Side-chain substitutions in a nanobody designed against single-stranded DNA-binding protein

The target was single-stranded DNA-binding protein, with the sequence: MPELKSWERSQICGNIGSVEVKRSREQTPYIEMRVCVDRHSGGNKQAVWYKVLMFGTMARDGEALKARYTIGRQVIVEGRPQNEAYKKGDGSAGLDQAIIAISMPELVGSRQQAKAA

The starting nanobody, numbered sequentially along its chain, was: QVQLVESGGGLVQAGGSLRLSCAASERTSDIFEMGWFRQAPGKEREFVAAIFIYGGLTDYADSVKGRFTISRDNNKNTISLQMNSLKPEDTAVYYCAALLFGKLRPGEGGFDHWGQGTQVTVSS

Here is the predicted structure of the unmutated complex.
């Protein structure tokens, strides 16, 4: 009987709040991008923050990534969720919402620069 | 446990072509990225090429850009490295490597599975 492997997939669309180039203990670069998703419920707007992690080849050139993914741009992120529950200082539950990107985050709304005549 | 098996190495004359293959065990859903590294005698192992399993994004060392092409077989747990316009400087043992999702968290994340290697020799 072949081994059945479970999997999960998440997709979000939100705005970039930060892009940080980090290094692992083994000095491998990775990217931590924070993306804000606006939720609307009952006439209220709530900002929900996701930590988007980029590893491997997509993270090799952090300078190029910071130049490409500028703060405020809208992106679509697809990846594997890595959410973690934690206990806050007051004993209540918190949720650390993270996504490991499986493809380059897609910038929404390409800007075309008109060619000079 | 992921096992990586390289094939396709051999002897080829300068200017020639060679195609390497790397087969991964049946757990491809755990693999985030695969790649090729090489090590010539007396030198450190160096990056050659990599490909994301899901997104298809590729990257190459500057020394092989335009000559080597990494690709993935959609129906198999196999990546290939097409090596064209080979030079004596490309002579090395070529290793297949994999980066698993289980290694992807803050503070971690490097290729952690390696094949046995396959010899490529380019004669002038």
């Amino acid at each position: 009987m072949p081994e059945l492997k479970s999997w999960e997939r998440s997709q979000i669309c939100g705005n970039i709040g930060s892009v940080e180039v980090k290094r692992s203990r083994e000095q491998t670069p990775y990217i931590e991008m924070r993306v804000c998703v606006d939720r609307h419920s009952g006439g209220n707007k709530q900002a929900v923050w996701y930590k988007v992690l980029m590893f491997g080849t997509m993270a090799r050139d952090g300078e190029a990534l910071k130049a490409r993914y500028t703060i405020g741009r809208q992106v679509i992120v697809e990846g594997r969720p890595q959410n973690e529950a934690y206990k806050k200082g007051d004993g209540s539950a918190g949720l650390d919402q993270a996504i490991i990107a499986i493809s380059m985050p897609e910038l929404v709304g390409s800007r075309q620069q008109a060619k000079a005549a | 446990q992921v096992q990586l098996v390289e094939s396709g190495g051999g002897l080829v004359q300068a200017g020639g072509s060679l195609r390497l293959s790397c087969a991964a065990s049946e757990r491809t859903s755990d693999i985030f990225e695969m790649g090729w590294f090489r090590q010539a005698p007396g030198k450190e192992r160096e990056f050659v090429a990599a490909i994301f399993i899901y997104g298809g994004l590729t990257d190459y060392a500057d020394s092989v850009k335009g000559r080597f092409t990494i690709s993935r077989d959609n129906n198999k747990n196999t990546i290939s490295l097409q090596m064209n316009s080979l030079k004596p400087e490309d002579t090395a043992v070529y290793y297949c490597a994999a980066l698993l999702f289980g290694k992807l968290r803050p503070g971690e994340g490097g290729f952690d599975h390696w094949g046995q290697g396959t010899q490529v020799t380019v004669s002038s």

All structures and effects reported here come from computed predictions of the interface, and none was measured.

1. After F101P and G109D, both in CDR3, the binder showed a large predicted loss in affinity relative to the starting design, which remained the baseline. The variant could not be placed reliably on the target. Binder F101 had rested against target R80 and I102, a surface that proline would probably cover poorly, while G109 had only grazed target S24 and T28. Aspartate there may also have brought a negative charge near target E26, but the two effects could not be separated.

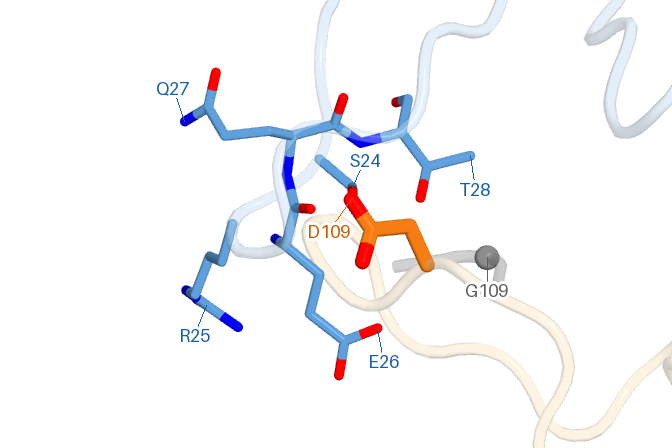
G109D is overlaid on the earlier pose beside target S24, E26 and T28, with the old residue in gray, the new in orange and the target's residues in blue. The close-ups each come from a single predicted structure, whose polar contacts are dashed; only those that persist from model to model count as bonds in the text.

2. Predicted affinity following F32N in CDR1 and F101W in CDR3 decreased sharply from the baseline, and both were discarded. No dependable complex emerged. Binder F32 had lain against target F55 and I102, so the small, polar asparagine plausibly left a hydrophobic patch uncovered. Tryptophan kept position 101 aromatic but added bulk, and its share in the loss was unknown.

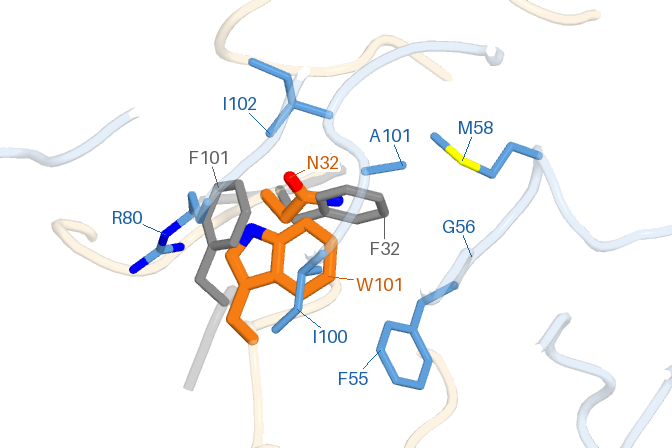
F32N and F101W are shown with target F55, R80, I100 and I102.

3. The design carrying F32I and the CDR2 substitution L57V was predicted to bind much more weakly than the baseline and was set aside. Its position on the target was uncertain. Both new residues were hydrophobic, but smaller and branched close to the backbone. They may have lacked the reach of binder F32 toward target F55 and I102, or of binder L57 toward target M104.

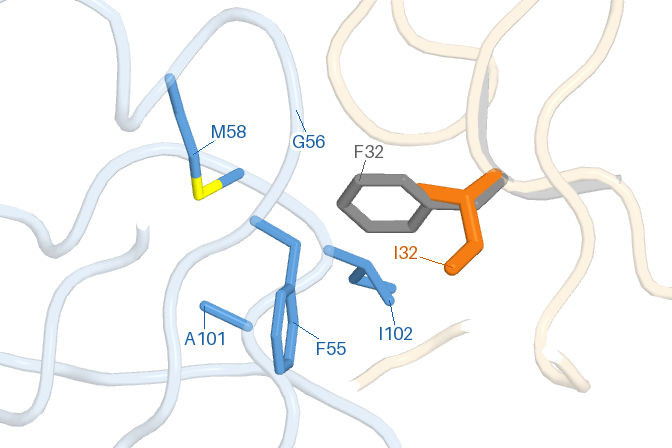
F32I is overlaid on the earlier pose near target F55, M58 and I102.

4. With G109P alone, the binder showed a large modelled loss in affinity, and the baseline stood. No reliable binding mode was found. Since the glycine had made only marginal contact with target S24 and T28, lost packing was an unlikely explanation. Proline restricts the backbone and removes its amide hydrogen, which may have disfavored the shape of this CDR3 loop.

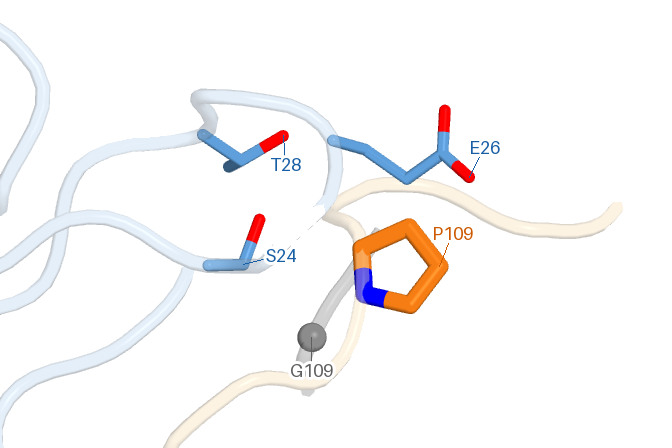
G109P is shown beside target S24, E26 and T28.

5. Computed affinity following E33L in CDR1 and L104F in CDR3 fell far below the baseline, so neither was kept. The model gave no trustworthy arrangement of the chains. Binder E33 had sat against target G56 and T57, hydrogen bonding to both the backbone and side chain of T57, which a leucine side chain cannot do. Binder L104 had fitted against target F55 and I100, where a rigid ring may have been too large. Either change could have been responsible.

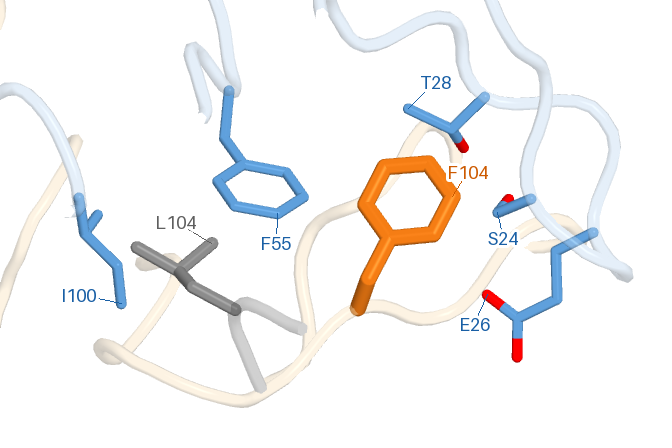
L104F is overlaid on the earlier pose near target F55 and I100.

6. The design with R105G in CDR3 was predicted to bind more strongly than the baseline and replaced it. The arginine had only brushed target F55 and Q82, and the glycine was similarly peripheral, near S24 and F55. The differences lay elsewhere. Binder D30 gained a salt bridge with target R80, P106 a backbone hydrogen bond with target R25, and F111 a contact with target T57. In exchange, binder D59 stopped resting on target T57, P106 left target Y30, and L104 lost its backbone hydrogen bond to target Q82. Trading a long, little-used side chain for a flexible glycine may have let the loop settle more favorably.

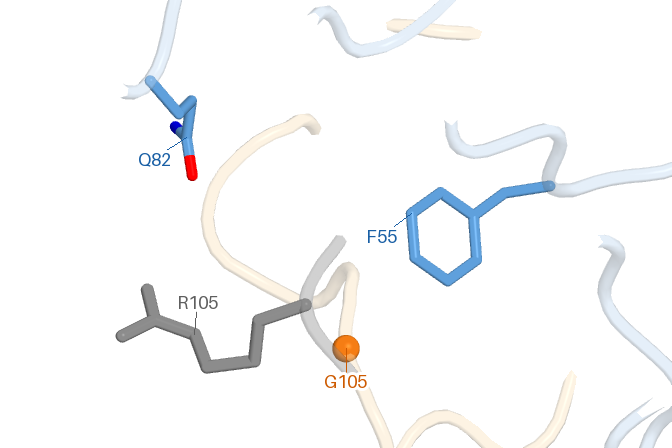
R105G is shown with target F55 and Q82.

7. After D30N in CDR1 and G107P in CDR3, the binder showed a large predicted loss against the new baseline, and both were dropped. The complex could not be modelled with confidence. Asparagine lacked the charge needed for the salt bridge between binder D30 and target R80. Binder G107 had skimmed target S24, R25 and E26, and a second proline directly after P106 may have distorted the backbone that bonded to R25.

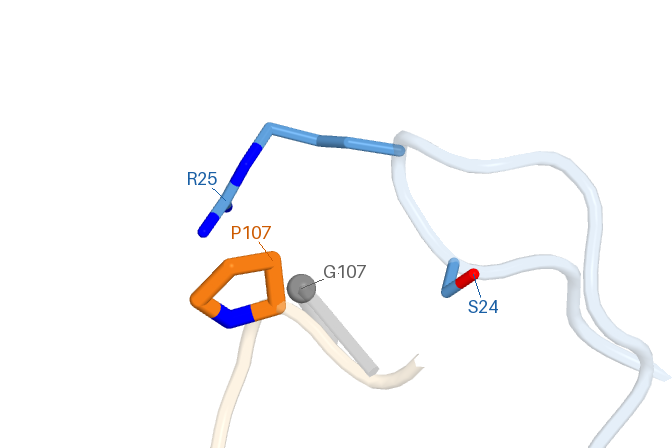
G107P is overlaid on the earlier pose next to target S24 and R25.

8. Predicted affinity following G109P, now on the R105G background, decreased relative to the baseline, which was retained. The glycine had lightly touched target E26 and T28, and the proline touched only E26, a difference too small to explain the result. The penalty was milder than in design 4, but two losses with the same substitution suggested that the loop benefited from backbone freedom here.

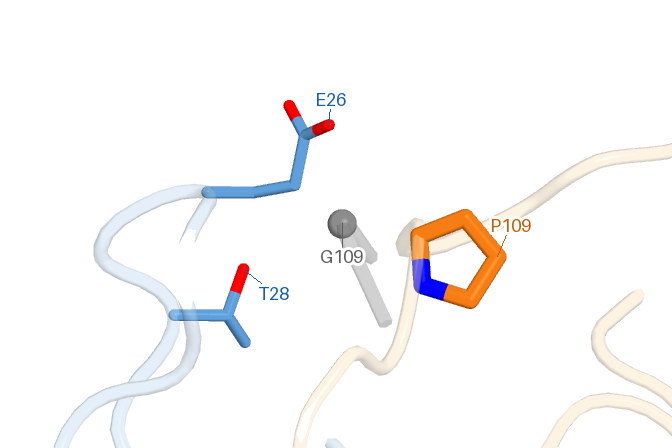
G109P is shown near target E26 and T28.

9. The design combining L57T and F101I was expected to bind more weakly than the baseline and was not adopted. Binder T57 only grazed target S103 and M104, whereas leucine had packed against M104, and I101 scarcely reached target R80. Binder D30 also lost its salt bridge with R80, while F32 parted from target F55 and F52 from target T57. New contacts of binder A50 with target T57 and P106 with target Y30 apparently did not compensate. The smaller side chains seemed to have loosened the interface beyond their own positions.

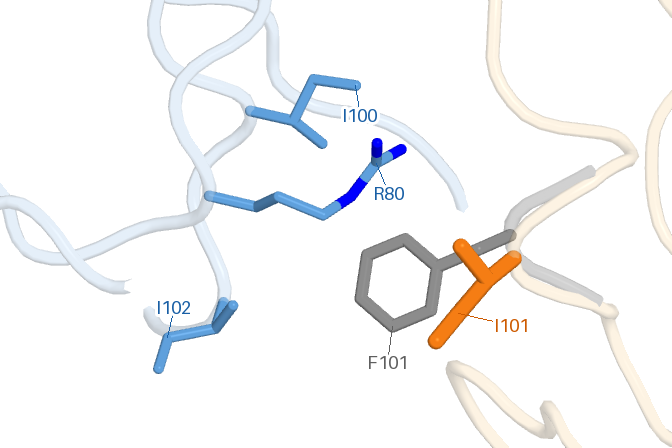
F101I is shown with target R80, I100 and I102.

10. After G110E in CDR3, the binder showed a large computed loss in affinity, leaving the baseline unchanged. The glycine had made slight contact with target T28. The glutamate instead pressed against target E26, bringing two negative charges together, and the neighboring binder F111 lost its contact with target T57. Electrostatic repulsion was the likeliest cause, although reduced loop flexibility may have contributed.

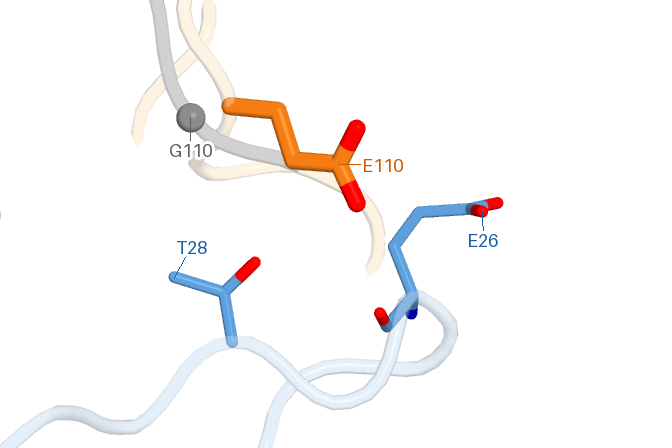
G110E is shown beside target E26 and T28.

11. Modelled affinity following D30K and G109N dropped steeply from the baseline, and the pair was rejected. No credible placement was obtained. Lysine reversed the charge that had paired with target R80, presumably turning attraction into repulsion. Asparagine added a side chain where glycine had passed lightly over target E26 and T28. As in design 7, loss of D30 coincided with loss of a CDR3 glycine, so the value of the salt bridge was not isolated.

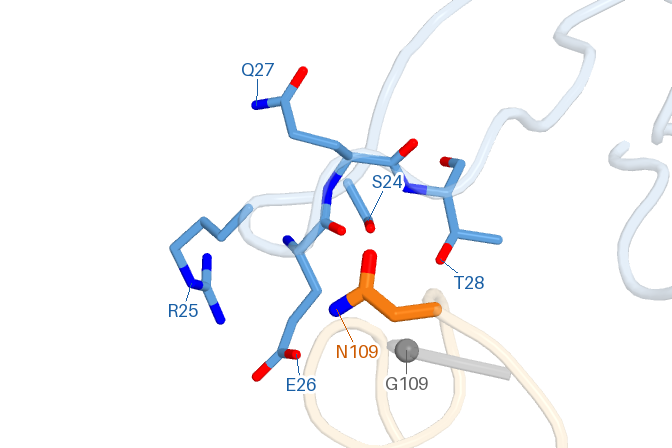
G109N is overlaid on the earlier pose near target S24, E26 and T28.

12. The design with P106F in CDR3 was predicted to bind far more weakly than the baseline and was discarded. The proline had formed a backbone hydrogen bond with target R25, whereas the phenylalanine merely brushed target R25, Q82 and E84. Binder G107 took over the backbone bond, and binder E108 gained a salt bridge with R25. These new interactions did not rescue the design, which suggested that proline helped shape the loop and that a large ring found little support among these polar residues.

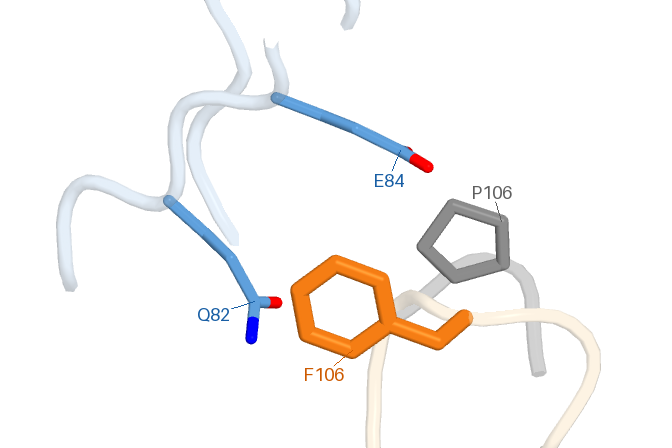
P106F is shown near target Q82 and E84, with the earlier binder overlaid on the new pose.

13. After F32Y in CDR1 and F52L in CDR2, the binder showed a predicted gain in affinity and became the baseline. Binder Y32 kept the ring contact with target F55, added one with I100, and hydrogen bonded to the backbone of target F55 and A101. Binder L52 retained target M58 but gave up T57. Nearby, binder L57 gained target T57 and M58, E33 shifted its packing from target T57 to G56, and F111 left target T57. A hydroxyl that satisfied backbone groups beside a hydrophobic patch offered a plausible explanation, although the contribution of F52L could not be separated.

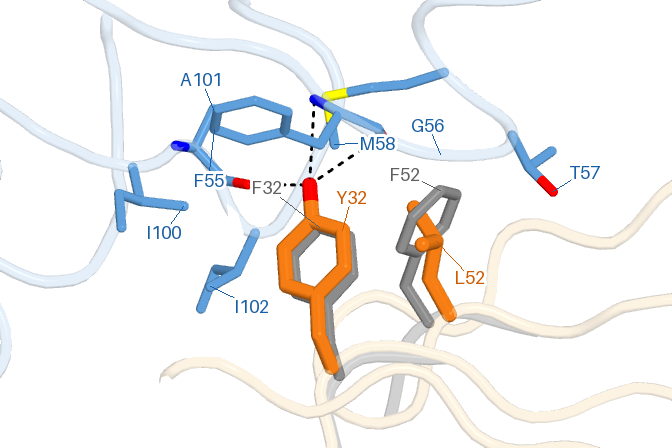
F32Y and F52L are shown with target F55, T57, M58, I100 and A101.

14. Predicted affinity following L52W and L57Q, both in CDR2, decreased relative to the baseline, and neither was carried forward. Binder W52 touched target T57 as well as M58. Binder Q57 gave up those two residues, lying instead against target S103 and M104 and hydrogen bonding to the M104 backbone. Binder E33, F47 and A50 gained contact with target T57, while D59 no longer leaned on target R60. These contacts did not clearly explain the loss, though a polar amide may have suited the two methionines less well than leucine.

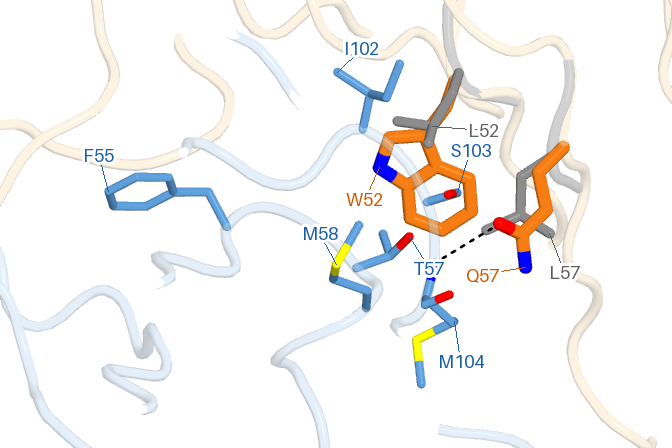
L52W and L57Q are shown with target T57, M58, S103 and M104, with the earlier binder overlaid on the new pose.

15. The design with D59N in CDR2 and F101W was expected to bind more weakly than the baseline, which stayed in place. Binder N59 still touched target T57 but lost both the packing and the salt bridge that aspartate had made with target R60. Binder W101 met the same residues as phenylalanine, target R80, I100 and I102. Binder E33 regained its packing against target T57, but Y32 lost its hydrogen bond to the target F55 backbone. The missing charge pair was a likely cause, although the larger ring may also have disturbed Y32.

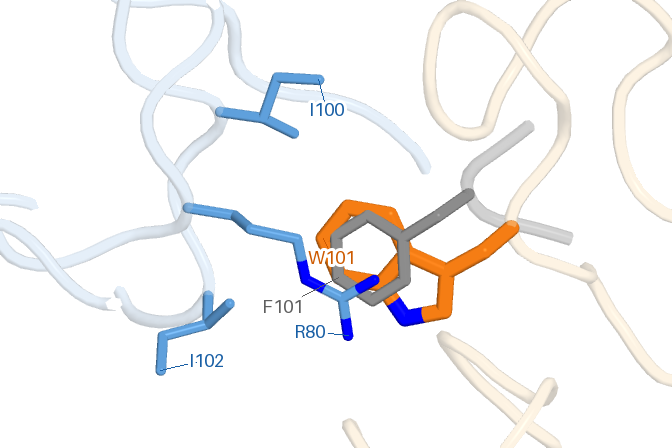
F101W is shown with target R80, I100 and I102.

16. After Y32W alone, the binder showed a large predicted loss in affinity, and the tyrosine was kept. The variant had no well-defined position on the target. Tryptophan lacked the hydroxyl suited to bonding with the backbone of target F55 and A101. Because phenylalanine had been accommodated without that group, the bulk of the double ring beside target F55 and I100 probably mattered too.

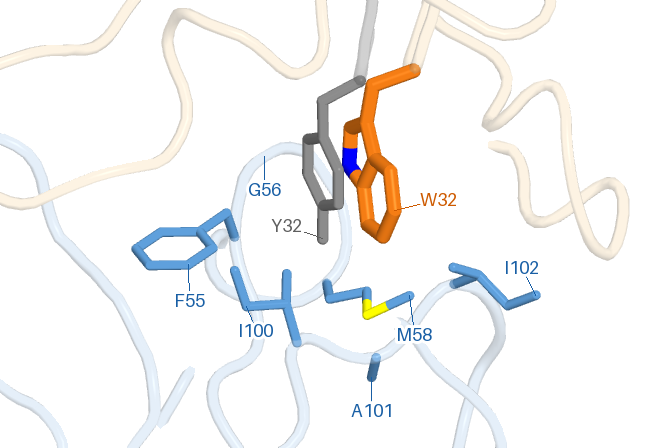
Y32W is shown with target F55, I100, A101 and I102.

17. Computed affinity following L57Y in CDR2 and K103D in CDR3 increased over the baseline, and both were carried forward. Binder Y57 lay against target M58 and M104, giving up the leucine's contact with target T57, which binder E33, F47 and A50 now packed against. Aromatic rings often associate well with methionine, which may have favored the tyrosine. Neither lysine nor aspartate at binder position 103 touched the target consistently, so any effect there was presumably indirect, through loop shape or overall charge. Neither substitution was tested alone.

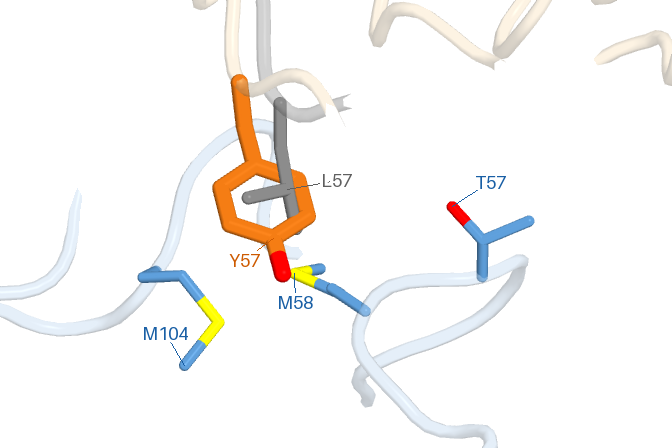
L57Y is shown with target T57, M58 and M104.

18. The design with Y57L and the CDR3 substitution L100G was predicted to bind much more weakly than the baseline and was rejected. No convincing complex was produced. The reversion removed the ring from target M58 and M104, but leucine had served there in earlier baselines. Suspicion therefore fell more on L100G. Although binder L100 had no persistent contact with the target, it may have supported the loop that presented F101 and L104.

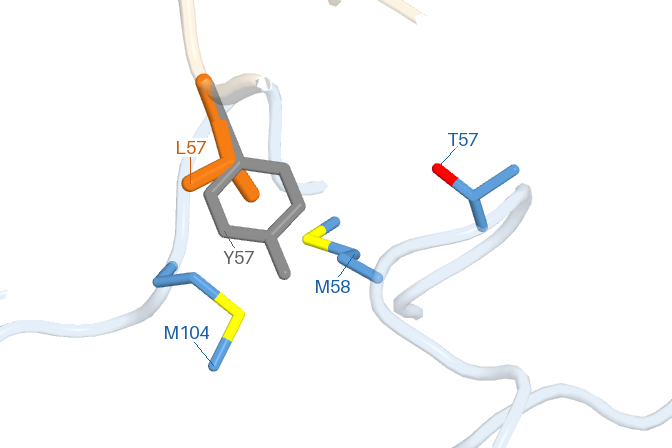
Y57L is overlaid on the earlier pose near target T57, M58 and M104.

Design 17 was the best overall, combining F32Y, F52L, L57Y, K103D and R105G. Its interface was modelled confidently, and its predicted affinity was far above that of the starting nanobody.

Its sequence was: QVQLVESGGGLVQAGGSLRLSCAASERTSDIYEMGWFRQAPGKEREFVAAILIYGGYTDYADSVKGRFTISRDNNKNTISLQMNSLKPEDTAVYYCAALLFGDLGPGEGGFDHWGQGTQVTVSS

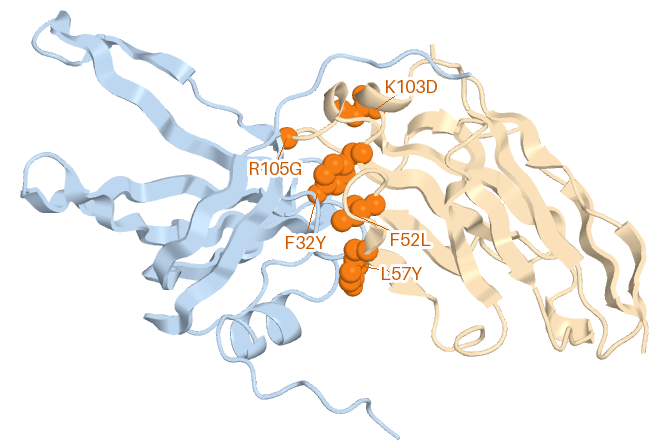
The whole final complex is shown with the target in pale blue, the binder in pale orange and the side chains that differ from the start as orange spheres.

The predictions favored a binder that covered the target's hydrophobic surface at F55, M58, I100, I102 and M104 with closely fitted side chains. At binder position 32 they favored tyrosine, which could pack against target F55 and I100 while hydrogen bonding to the backbone. Binder F101 supplied a ring against target R80, I100 and I102, and L104 an aliphatic contact with F55 and I100. In CDR2, L52 and Y54 met target I102, while L52 and Y57 covered the methionines. Around this core, the favored designs kept binder E33 hydrogen bonded to target T57 and an acidic D59 opposite target R60. Several of these preferences rested on paired substitutions and remained tentative.

In CDR3, the predictions favored glycine at 105, proline at 106 beside target R25, and the original glycines at 109 and 110. Single substitutions argued against tryptophan at 32, phenylalanine at 106, proline at 109 and an acidic side chain at 110 facing target E26. Paired substitutions argued more cautiously against shrinking residues 32, 57 or 101, removing the negative charge at 30 or 59, and stripping the side chain from L100.